# Tuning a minibinder against a DUF4242 domain-containing protein

The target is a DUF4242 domain-containing protein from the Terrabacteria group.

Target sequence: MARYLVIHTPIELEDTSVQVPARMAELARFAGAEDANPRWLKTWSPDLSDDRIFSLWDAERGAEIERVLLRFDFSTHMRMEALRVWEWGPEEVLASDTNVSVTSTE

Starting binder: SLKEKLIEVVEEAYEIMFGKPISKENYEEVKRIVEQLNDEEVRQMKTAVKKSVAFGGLGHPFVELADDPEFREKLKRVLDILENQ

Co-folded model of the target and the binder:
Amino acid sequence: MARYLVIHTPIELEDTSVQVPARMAELARFAGAEDANPRWLKTWSPDLSDDRIFSLWDAERGAEIERVLLRFDFSTHMRMEALRVWEWGPEEVLASDTNVSVTSTE
Amino acid sequence: SLKEKLIEVVEEAYEIMFGKPISKENYEEVKRIVEQLNDEEVRQMKTAVKKSVAFGGLGHPFVELADDPEFREKLKRVLDILENQ
């Protein structure tokens, strides 16, 4: 099981073909469950000058994410690139200065 | 033109969402709004409309991404036509 950042970029299809909407509610129920594999965790949308979206997943491989997005009609709207990522931030940086650095009680 | 393409995108989006052509009343409202937009606002509205339709009418969060209050209101009105009016 690995963490993936997925970059979604629109496909230029609106000028040439009829599209069905992505089945977002079904996708959310299927992939959003705590025991889902792959599991959709979160999505970010940048401001309207950027037509991409970014999502965070737990999955064994990027291909499993792609299959779920295809199953729920998301892939016809946006292509994806899955990047294996390691999350880190201030807590991890500060932990390197001490043996245990947990400040969440503040 | 960019405006004509945006109106076409909204018309196609409406047909996808409701299974029928946009009404004359809604078409004229969309046209009136689009005619007031500058080129950047046209591009931004096109992005929001495409995403809203692609995601089954989940466009209301995209209204909050518009910084300009006048553009935000125009965007909200177009998305309302497409999502639930």
């Amino acid at each position: 099981m690995a963490r993936y950042l997925v970059i979604h970029t629109p496909i230029e299809l609106e000028d040439t073909s009829v599209q069905v909407p992505a089945r977002m509610a079904e996708l959310a129920r299927f992939a959003g469950a705590e025991d889902a594999n792959p599991r959709w965790l979160k999505t970010w949308s940048p401001d309207l000058s950027d037509d991409r979206i970014f999502s965070l997943w737990d999955a064994e491989r990027g291909a499993e994410i792609e299959r779920v997005l295809l199953r729920f009609d998301f892939s016809t709207h946006m292509r994806m690139e899955a990047l294996r990522v390691w999350e880190w931030g201030p807590e991890e940086v500060l932990a390197s200065d001490t043996n245990v650095s947990v400040t969440s009680t503040e | 033109s960019l405006k004509e393409k945006l109106i076409e995108v909204v018309e196609e989006a409406y047909e996808i969402m409701f299974g029928k052509p946009i009404s004359k009343e809604n078409y004229e409202e969309v046209k009136r709004i689009v005619e007031q937009l500058n080129d950047e606002e046209v591009r931004q509205m096109k992005t929001a409309v495409k995403k809203s339709v692609a995601f089954g009418g989940l466009g209301h969060p995209f209204v909050e991404l518009a910084d300009d209050p006048e553009f935000r209101e125009k965007l909200k009105r177009v998305l309302d036509i497409l999502e639930n009016q």

All structures and binding effects described here are computed, not measured in a laboratory.

## Round 1: I16F/F62M/L65K

What is the expected affinity change for the I16F/F62M/L65K variant?

A decrease. In the starting binder, I16 in helix 1 rests against target P21. In helix 4, L65 lies against target D47 and L48, while F62 only grazes target S45 and L48. The variant yields no reliable bound structure, so the loss cannot be traced to particular contacts. The starting design remains the current lead.

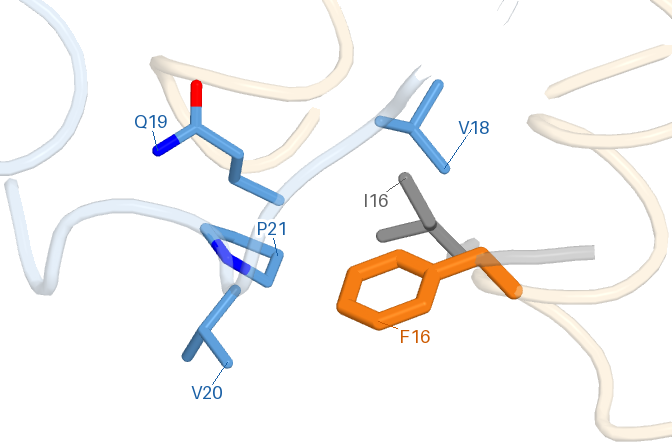
Binder change I16F near target V18, Q19, V20 and P21, with the old side chain gray, the new one orange and target residues blue. Only one of the repeated predictions is pictured each time, with dashes for its possible hydrogen bonds; a bond that most other predictions lack is treated as absent in the text.

## Round 2: Q44K/A54R/L65N

Would Q44K/A54R/L65N be a step backward for this binder?

No, a large predicted step forward. In helix 3, K44 keeps the glutamine's contact with target L48 and adds a salt bridge to target D47. R54 repeats alanine's contacts: target H77 and a backbone hydrogen bond with target A22. Binder N65 nestles against target S45, P46 and L48, forming a backbone hydrogen bond with the last. Binder T47 and A48 also engage that leucine.

A positive charge and a small polar side chain plausibly suit this acidic target loop, though no change is tested alone. All three enter the current lead.

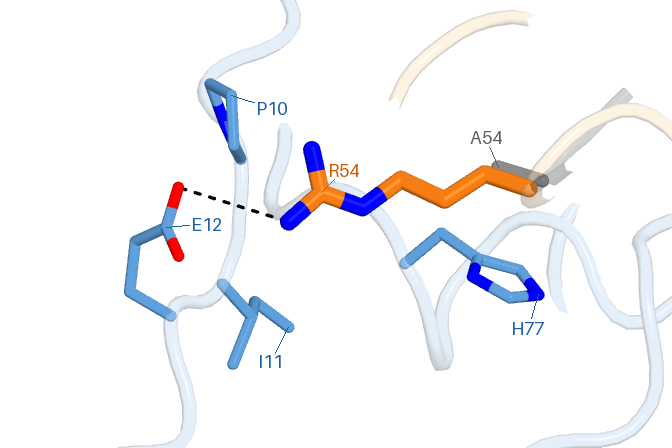
Binder change A54R near target P10, I11, E12 and H77.

## Round 3: K44V/G56L

If K44V/G56L were adopted, would it be worth keeping for binding purposes?

No, predicted binding declines sharply, and no dependable complex emerges. Valine cannot replace binder K44's salt bridge to target D47. Binder G56, in the loop after helix 3, only skims target P21 and A22, but leucine may crowd the area or restrict a turn that needs glycine. Either change could be responsible.

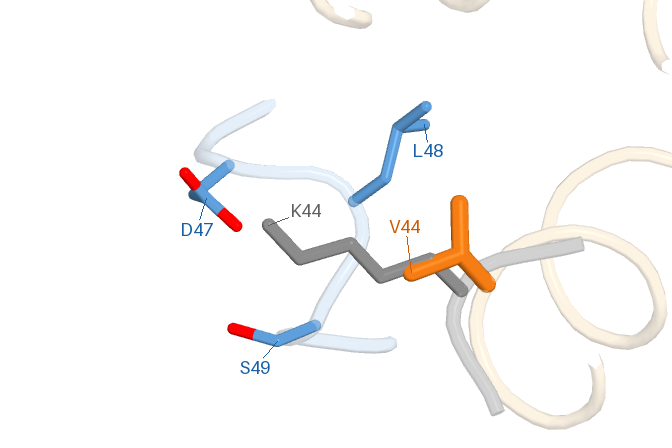
Binder change K44V near target D47, L48 and S49.

## Round 4: M17F/R54A/E83K

Does M17F/R54A/E83K strengthen how the binder holds onto the target?

Yes, it strengthens predicted binding. Binder M17 in helix 1 has no lasting target contact, whereas F17 reaches target P21, and aromatic rings often pair well with proline. Restoring binder A54 keeps the contact with target H77 but drops the backbone bond to target A22. Position 83, in helix 5, stays clear of the target either way.

Binder N65 also gains hydrogen bonds to the side chain and backbone of target S45. The credit cannot be divided, and all three changes join the current lead.

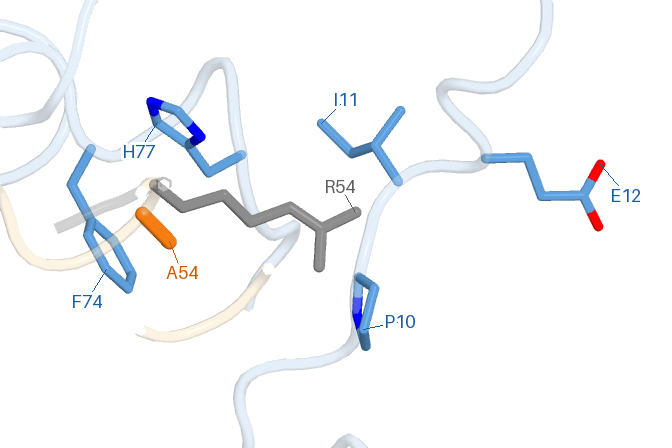
Binder change R54A near target P10, I11, E12, F74 and H77.

## Round 5: T47G/G56Y

Consider T47G/G56Y. Does it raise, lower, or preserve binding to the target?

It lowers predicted binding considerably. Binder T47 in helix 3 sits against target L48 and D51, while glycine merely brushes the aspartate and may loosen the helix. Binder Y56 reaches target P21, but binder F17 loses that contact, suggesting competition for one spot. Binder K51 also loses its hydrogen bonds to the backbone of target D50 and R52.

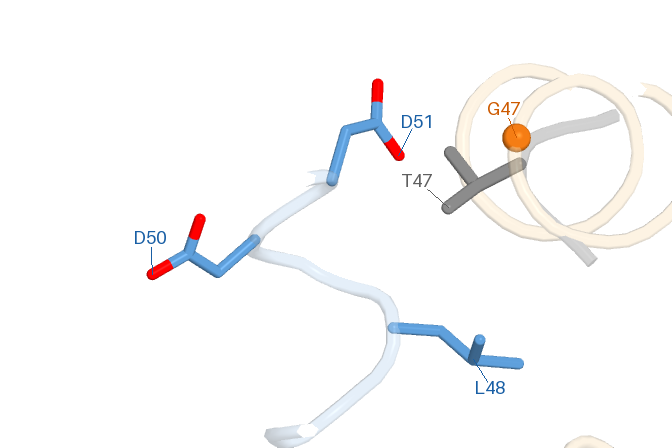
Binder change T47G near target L48, D50 and D51.

## Round 6: I16V/K51M

What is the expected affinity change for the I16V/K51M variant?

A large decrease. Binder position 16 keeps target P21 and trades target Q19 for V18 and V20. In helix 3, M51 still touches target D51 and I53 and adds M78, but it cannot donate lysine's hydrogen bonds to the backbone of target D50 and R52. The salt bridge from binder K44 goes too. New contacts along helix 1 apparently do not make up for the lost polar ones.

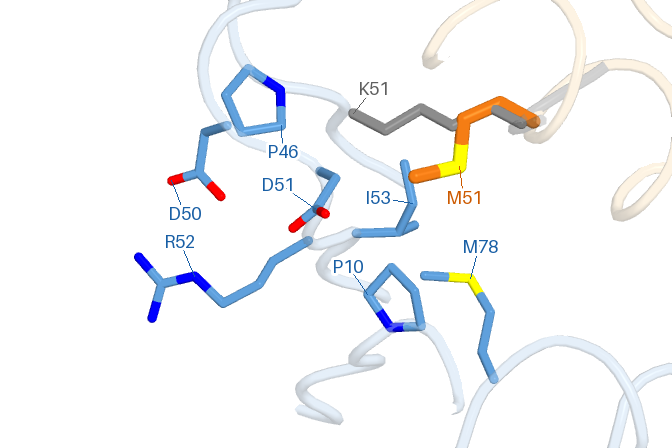
Binder change K51M near target P10, P46, D50, D51, R52, I53 and M78.

## Round 7: L58N/N65L/K83E

Would L58N/N65L/K83E be a step backward for this binder?

Yes, predicted binding worsens greatly. Binder positions 58, in a loop, and 83 have no persistent target contact before or after. Leucine at binder position 65 still touches target L48, but gives up asparagine's hydrogen bonds with target S45 and L48 and its contact with target P46. Binder K44 also loses its salt bridge. The weakened grip on this loop is a likely cause.

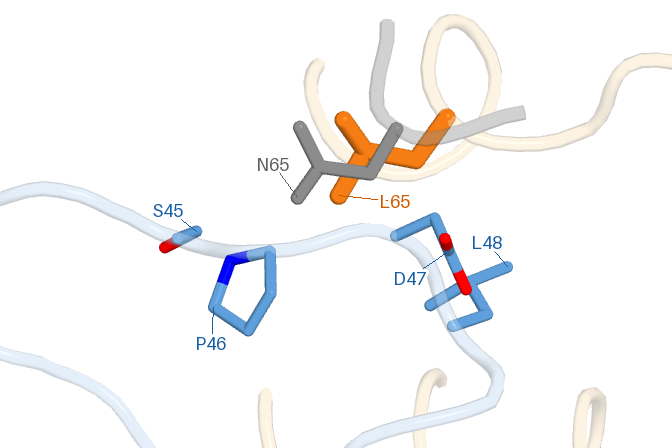
Binder change N65L near target S45, P46, D47 and L48.

## Round 8: T47K/K51R/A66E

If T47K/K51R/A66E were adopted, would it be worth keeping for binding purposes?

No, modelled binding falls steeply. Binder K47 gains a salt bridge to target D51 and a hydrogen bond to the backbone of target L48. However, binder R51 keeps only the backbone bond to target D50, losing the one to target R52.

Binder A66, just after helix 4, hardly meets the target. Glutamate there bonds to the backbone of target L48 but brings a negative charge close to target D47. That repulsion, along with the loss of binder K44's salt bridge, may outweigh the gains.

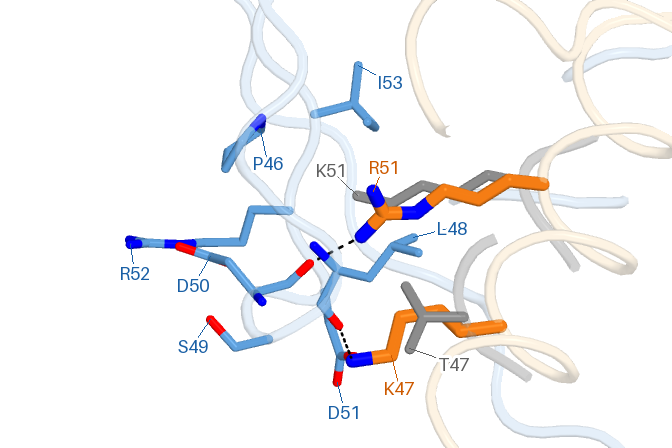
Binder changes K51R and T47K near target P46, L48, S49, D50, D51, R52 and I53.

## Round 9: P61L/N65Q

Does P61L/N65Q strengthen how the binder holds onto the target?

No, binding is predicted to get much weaker. Binder P61 in helix 4 lightly touches target S45, and leucine makes no stable contact. Binder Q65 still lies against target S45 and L48 but forms none of asparagine's hydrogen bonds. Both carry an amide, so the extra carbon may spoil the geometry. Removing the proline could also alter the helix.

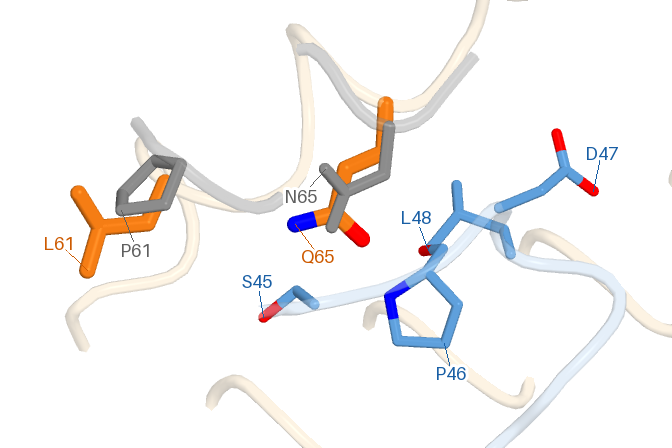
Binder changes N65Q and P61L near target S45, P46, D47 and L48.

## Round 10: V53I/F62W

Consider V53I/F62W. Does it raise, lower, or preserve binding to the target?

It lowers computed binding substantially. Binder position 53 in helix 3 only grazes target P21, A22 and H77 with either side chain. Binder W62 keeps phenylalanine's contact with target S45 and adds target I53. The contacts do not explain the loss, although both replacements are larger and might cause crowding.

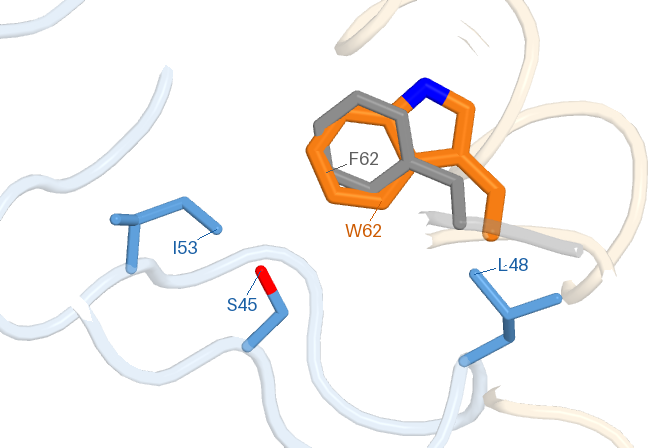
Binder change F62W near target S45, L48 and I53.

## Round 11: A54S/A66L

What is the expected affinity change for the A54S/A66L variant?

A steep decrease. Binder S54 adds a hydrogen bond to target H77 and a backbone bond with target A22, and binder L66 settles against target L48. Elsewhere, binder F17 loses target P21, binder T47 loses target L48, and binder K44 loses its salt bridge. The local gains seem to come at the cost of the wider fit.

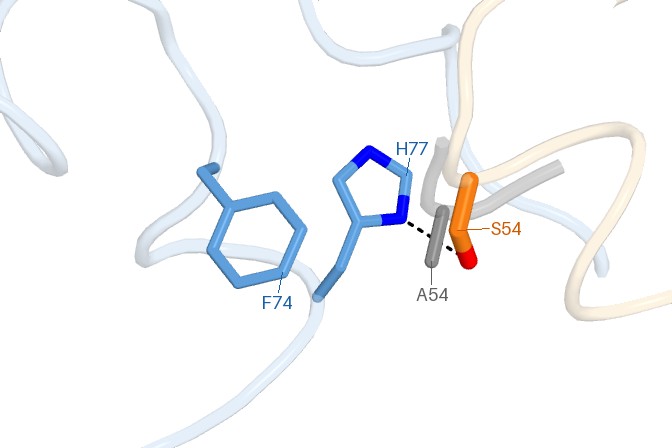
Binder change A54S near target F74 and H77.

## Round 12: L58N/N65L

Would L58N/N65L be a step backward for this binder?

Yes, a large one in the predictions. Binder L65 again touches only target L48, without asparagine's hydrogen bonds, and binder K44's salt bridge again disappears. K83 is retained this time, so the loss in round 7 does not require K83E. N65L is the likelier cause, although L58N could affect the binder's loop without touching the target.

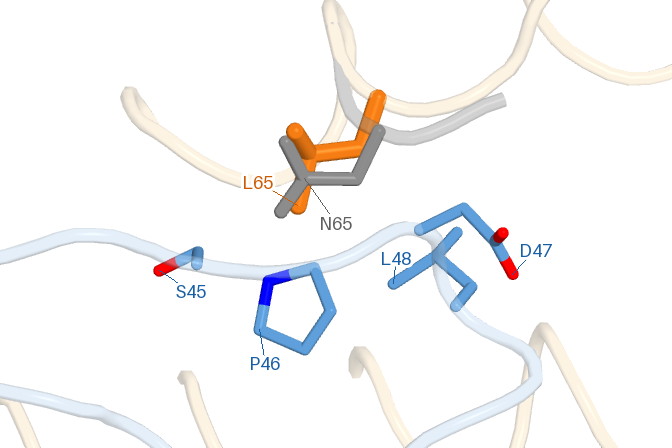
Binder change N65L near target S45, P46, D47 and L48.

## Round 13: A54E/P61V

If A54E/P61V were adopted, would it be worth keeping for binding purposes?

No, expected binding drops a long way. Binder E54 keeps the contact with target H77 and regains the backbone bond with target A22, while binder V61 makes no lasting contact. Binder N65 loses target P46 and its bond to the backbone of target S45. As in round 9, replacing binder P61 coincides with a poorer hold at position 65, hinting that proline helps position helix 4.

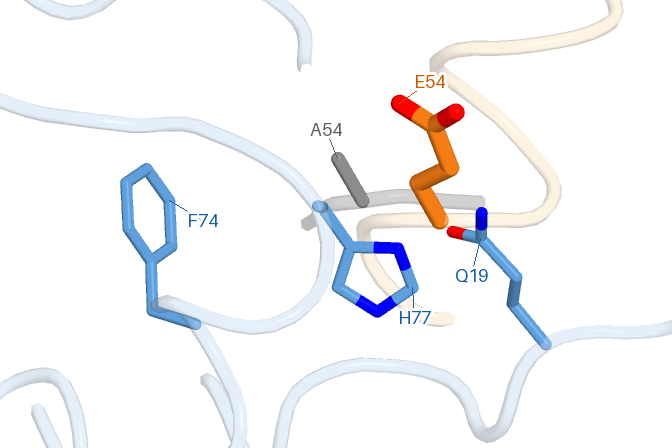
Binder change A54E near target Q19, F74 and H77.

## Round 14: K44V/K51I/A66I

Does K44V/K51I/A66I strengthen how the binder holds onto the target?

No, predicted binding gets far weaker, with no trustworthy bound arrangement. Valine and isoleucine cannot supply binder K44's salt bridge or K51's hydrogen bonds, and I66 adds bulk beside target D47 and L48. Removing two positive charges opposite an acidic loop is a plausible explanation.

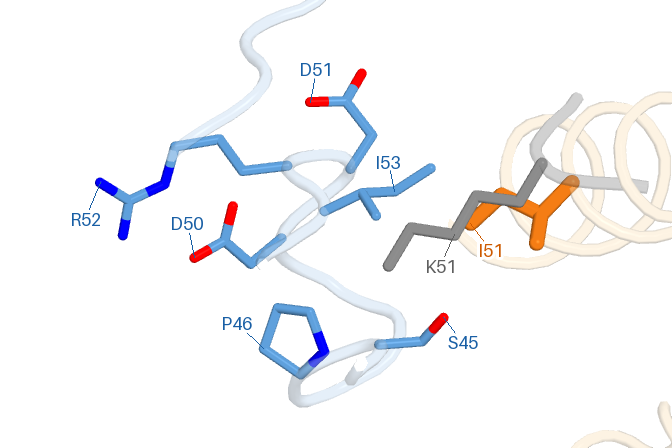
Binder change K51I near target S45, P46, D50, D51, R52 and I53.

## Round 15: K44I/K51I/P61Q

Consider K44I/K51I/P61Q. Does it raise, lower, or preserve binding to the target?

It lowers predicted binding severely, and the complex again cannot be modelled with confidence. The same two binder lysines become hydrophobic, and the proline near target S45 is replaced as well. This fits a need for the lysines but does not separate the three effects.

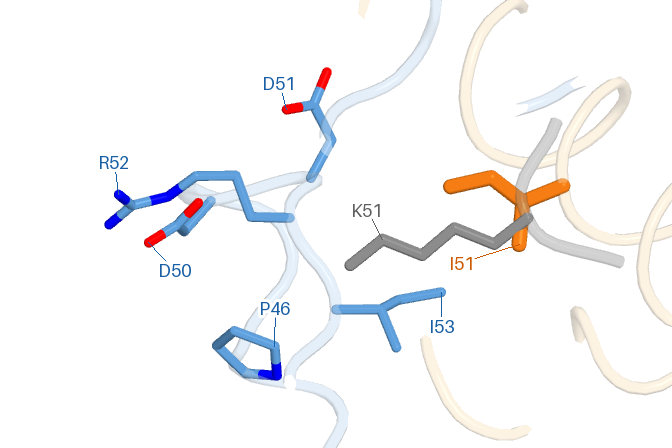
Binder change K51I near target P46, D50, D51, R52 and I53.

## Round 16: I16V/Q85P

What is the expected affinity change for the I16V/Q85P variant?

An increase. Binder V16 touches target V18, V20 and P21, where isoleucine touches target Q19 and P21. Binder K5 gains a salt bridge to target D15, and both K5 and binder E8 meet target T16. The smaller side chain may let this target loop lie closer along helix 1.

Position 85, at the binder's C-terminus, has no sustained target contact in either form, so I16V is the likelier contributor. That also points to K51M as the problem in round 6. Both changes enter the current lead.

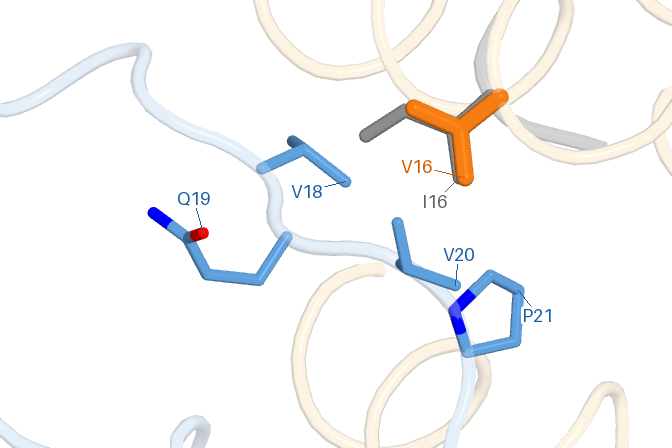
Binder change I16V near target V18, Q19, V20 and P21.

## The resulting design

The best design overall carries I16V/M17F/Q44K/L65N/E83K/Q85P. It is predicted to bind far better than the starting binder, and its interface is modelled with confidence.

Final binder: SLKEKLIEVVEEAYEVFFGKPISKENYEEVKRIVEQLNDEEVRKMKTAVKKSVAFGGLGHPFVENADDPEFREKLKRVLDILKNP

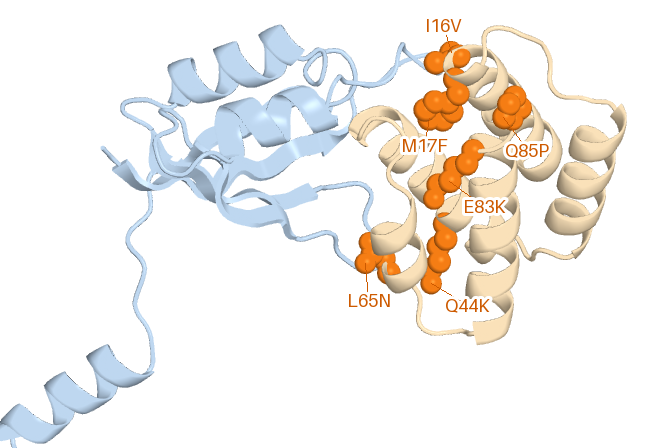
The whole final complex, with the target pale blue, the binder pale orange and side chains that differ from the start as orange spheres.

## What this target wants from a binder

At the target's acidic loop, S45 to R52, the predictions favor precisely placed polar groups. Binder position 44 suits a lysine that pairs with target D47, position 51 a lysine that bonds to the backbone of target D50 and R52, and position 65 an asparagine that bonds with target S45 and L48. Binder T47 and A48 cover that leucine.

Along target D15 to P21, they favor valine at binder position 16 and phenylalanine at 17, with binder K5 and K46 pairing with target D15. Binder F55, never varied, provides a hydrophobic contact with target M24, I53 and F74, and alanine suffices at binder position 54 beside target H77.

The predictions disfavor variants with hydrophobic replacements for binder K44 or K51, leucine or glutamine at 65, or a negative charge near target D47. Variants that replace binder P61 or enlarge G56, F62 or A66 also fare poorly. These changes always come in combinations, so each individual preference is an inference. Added contacts alone do not ensure better predicted binding, especially when the hydrogen bonds and salt bridge at the acidic loop are lost.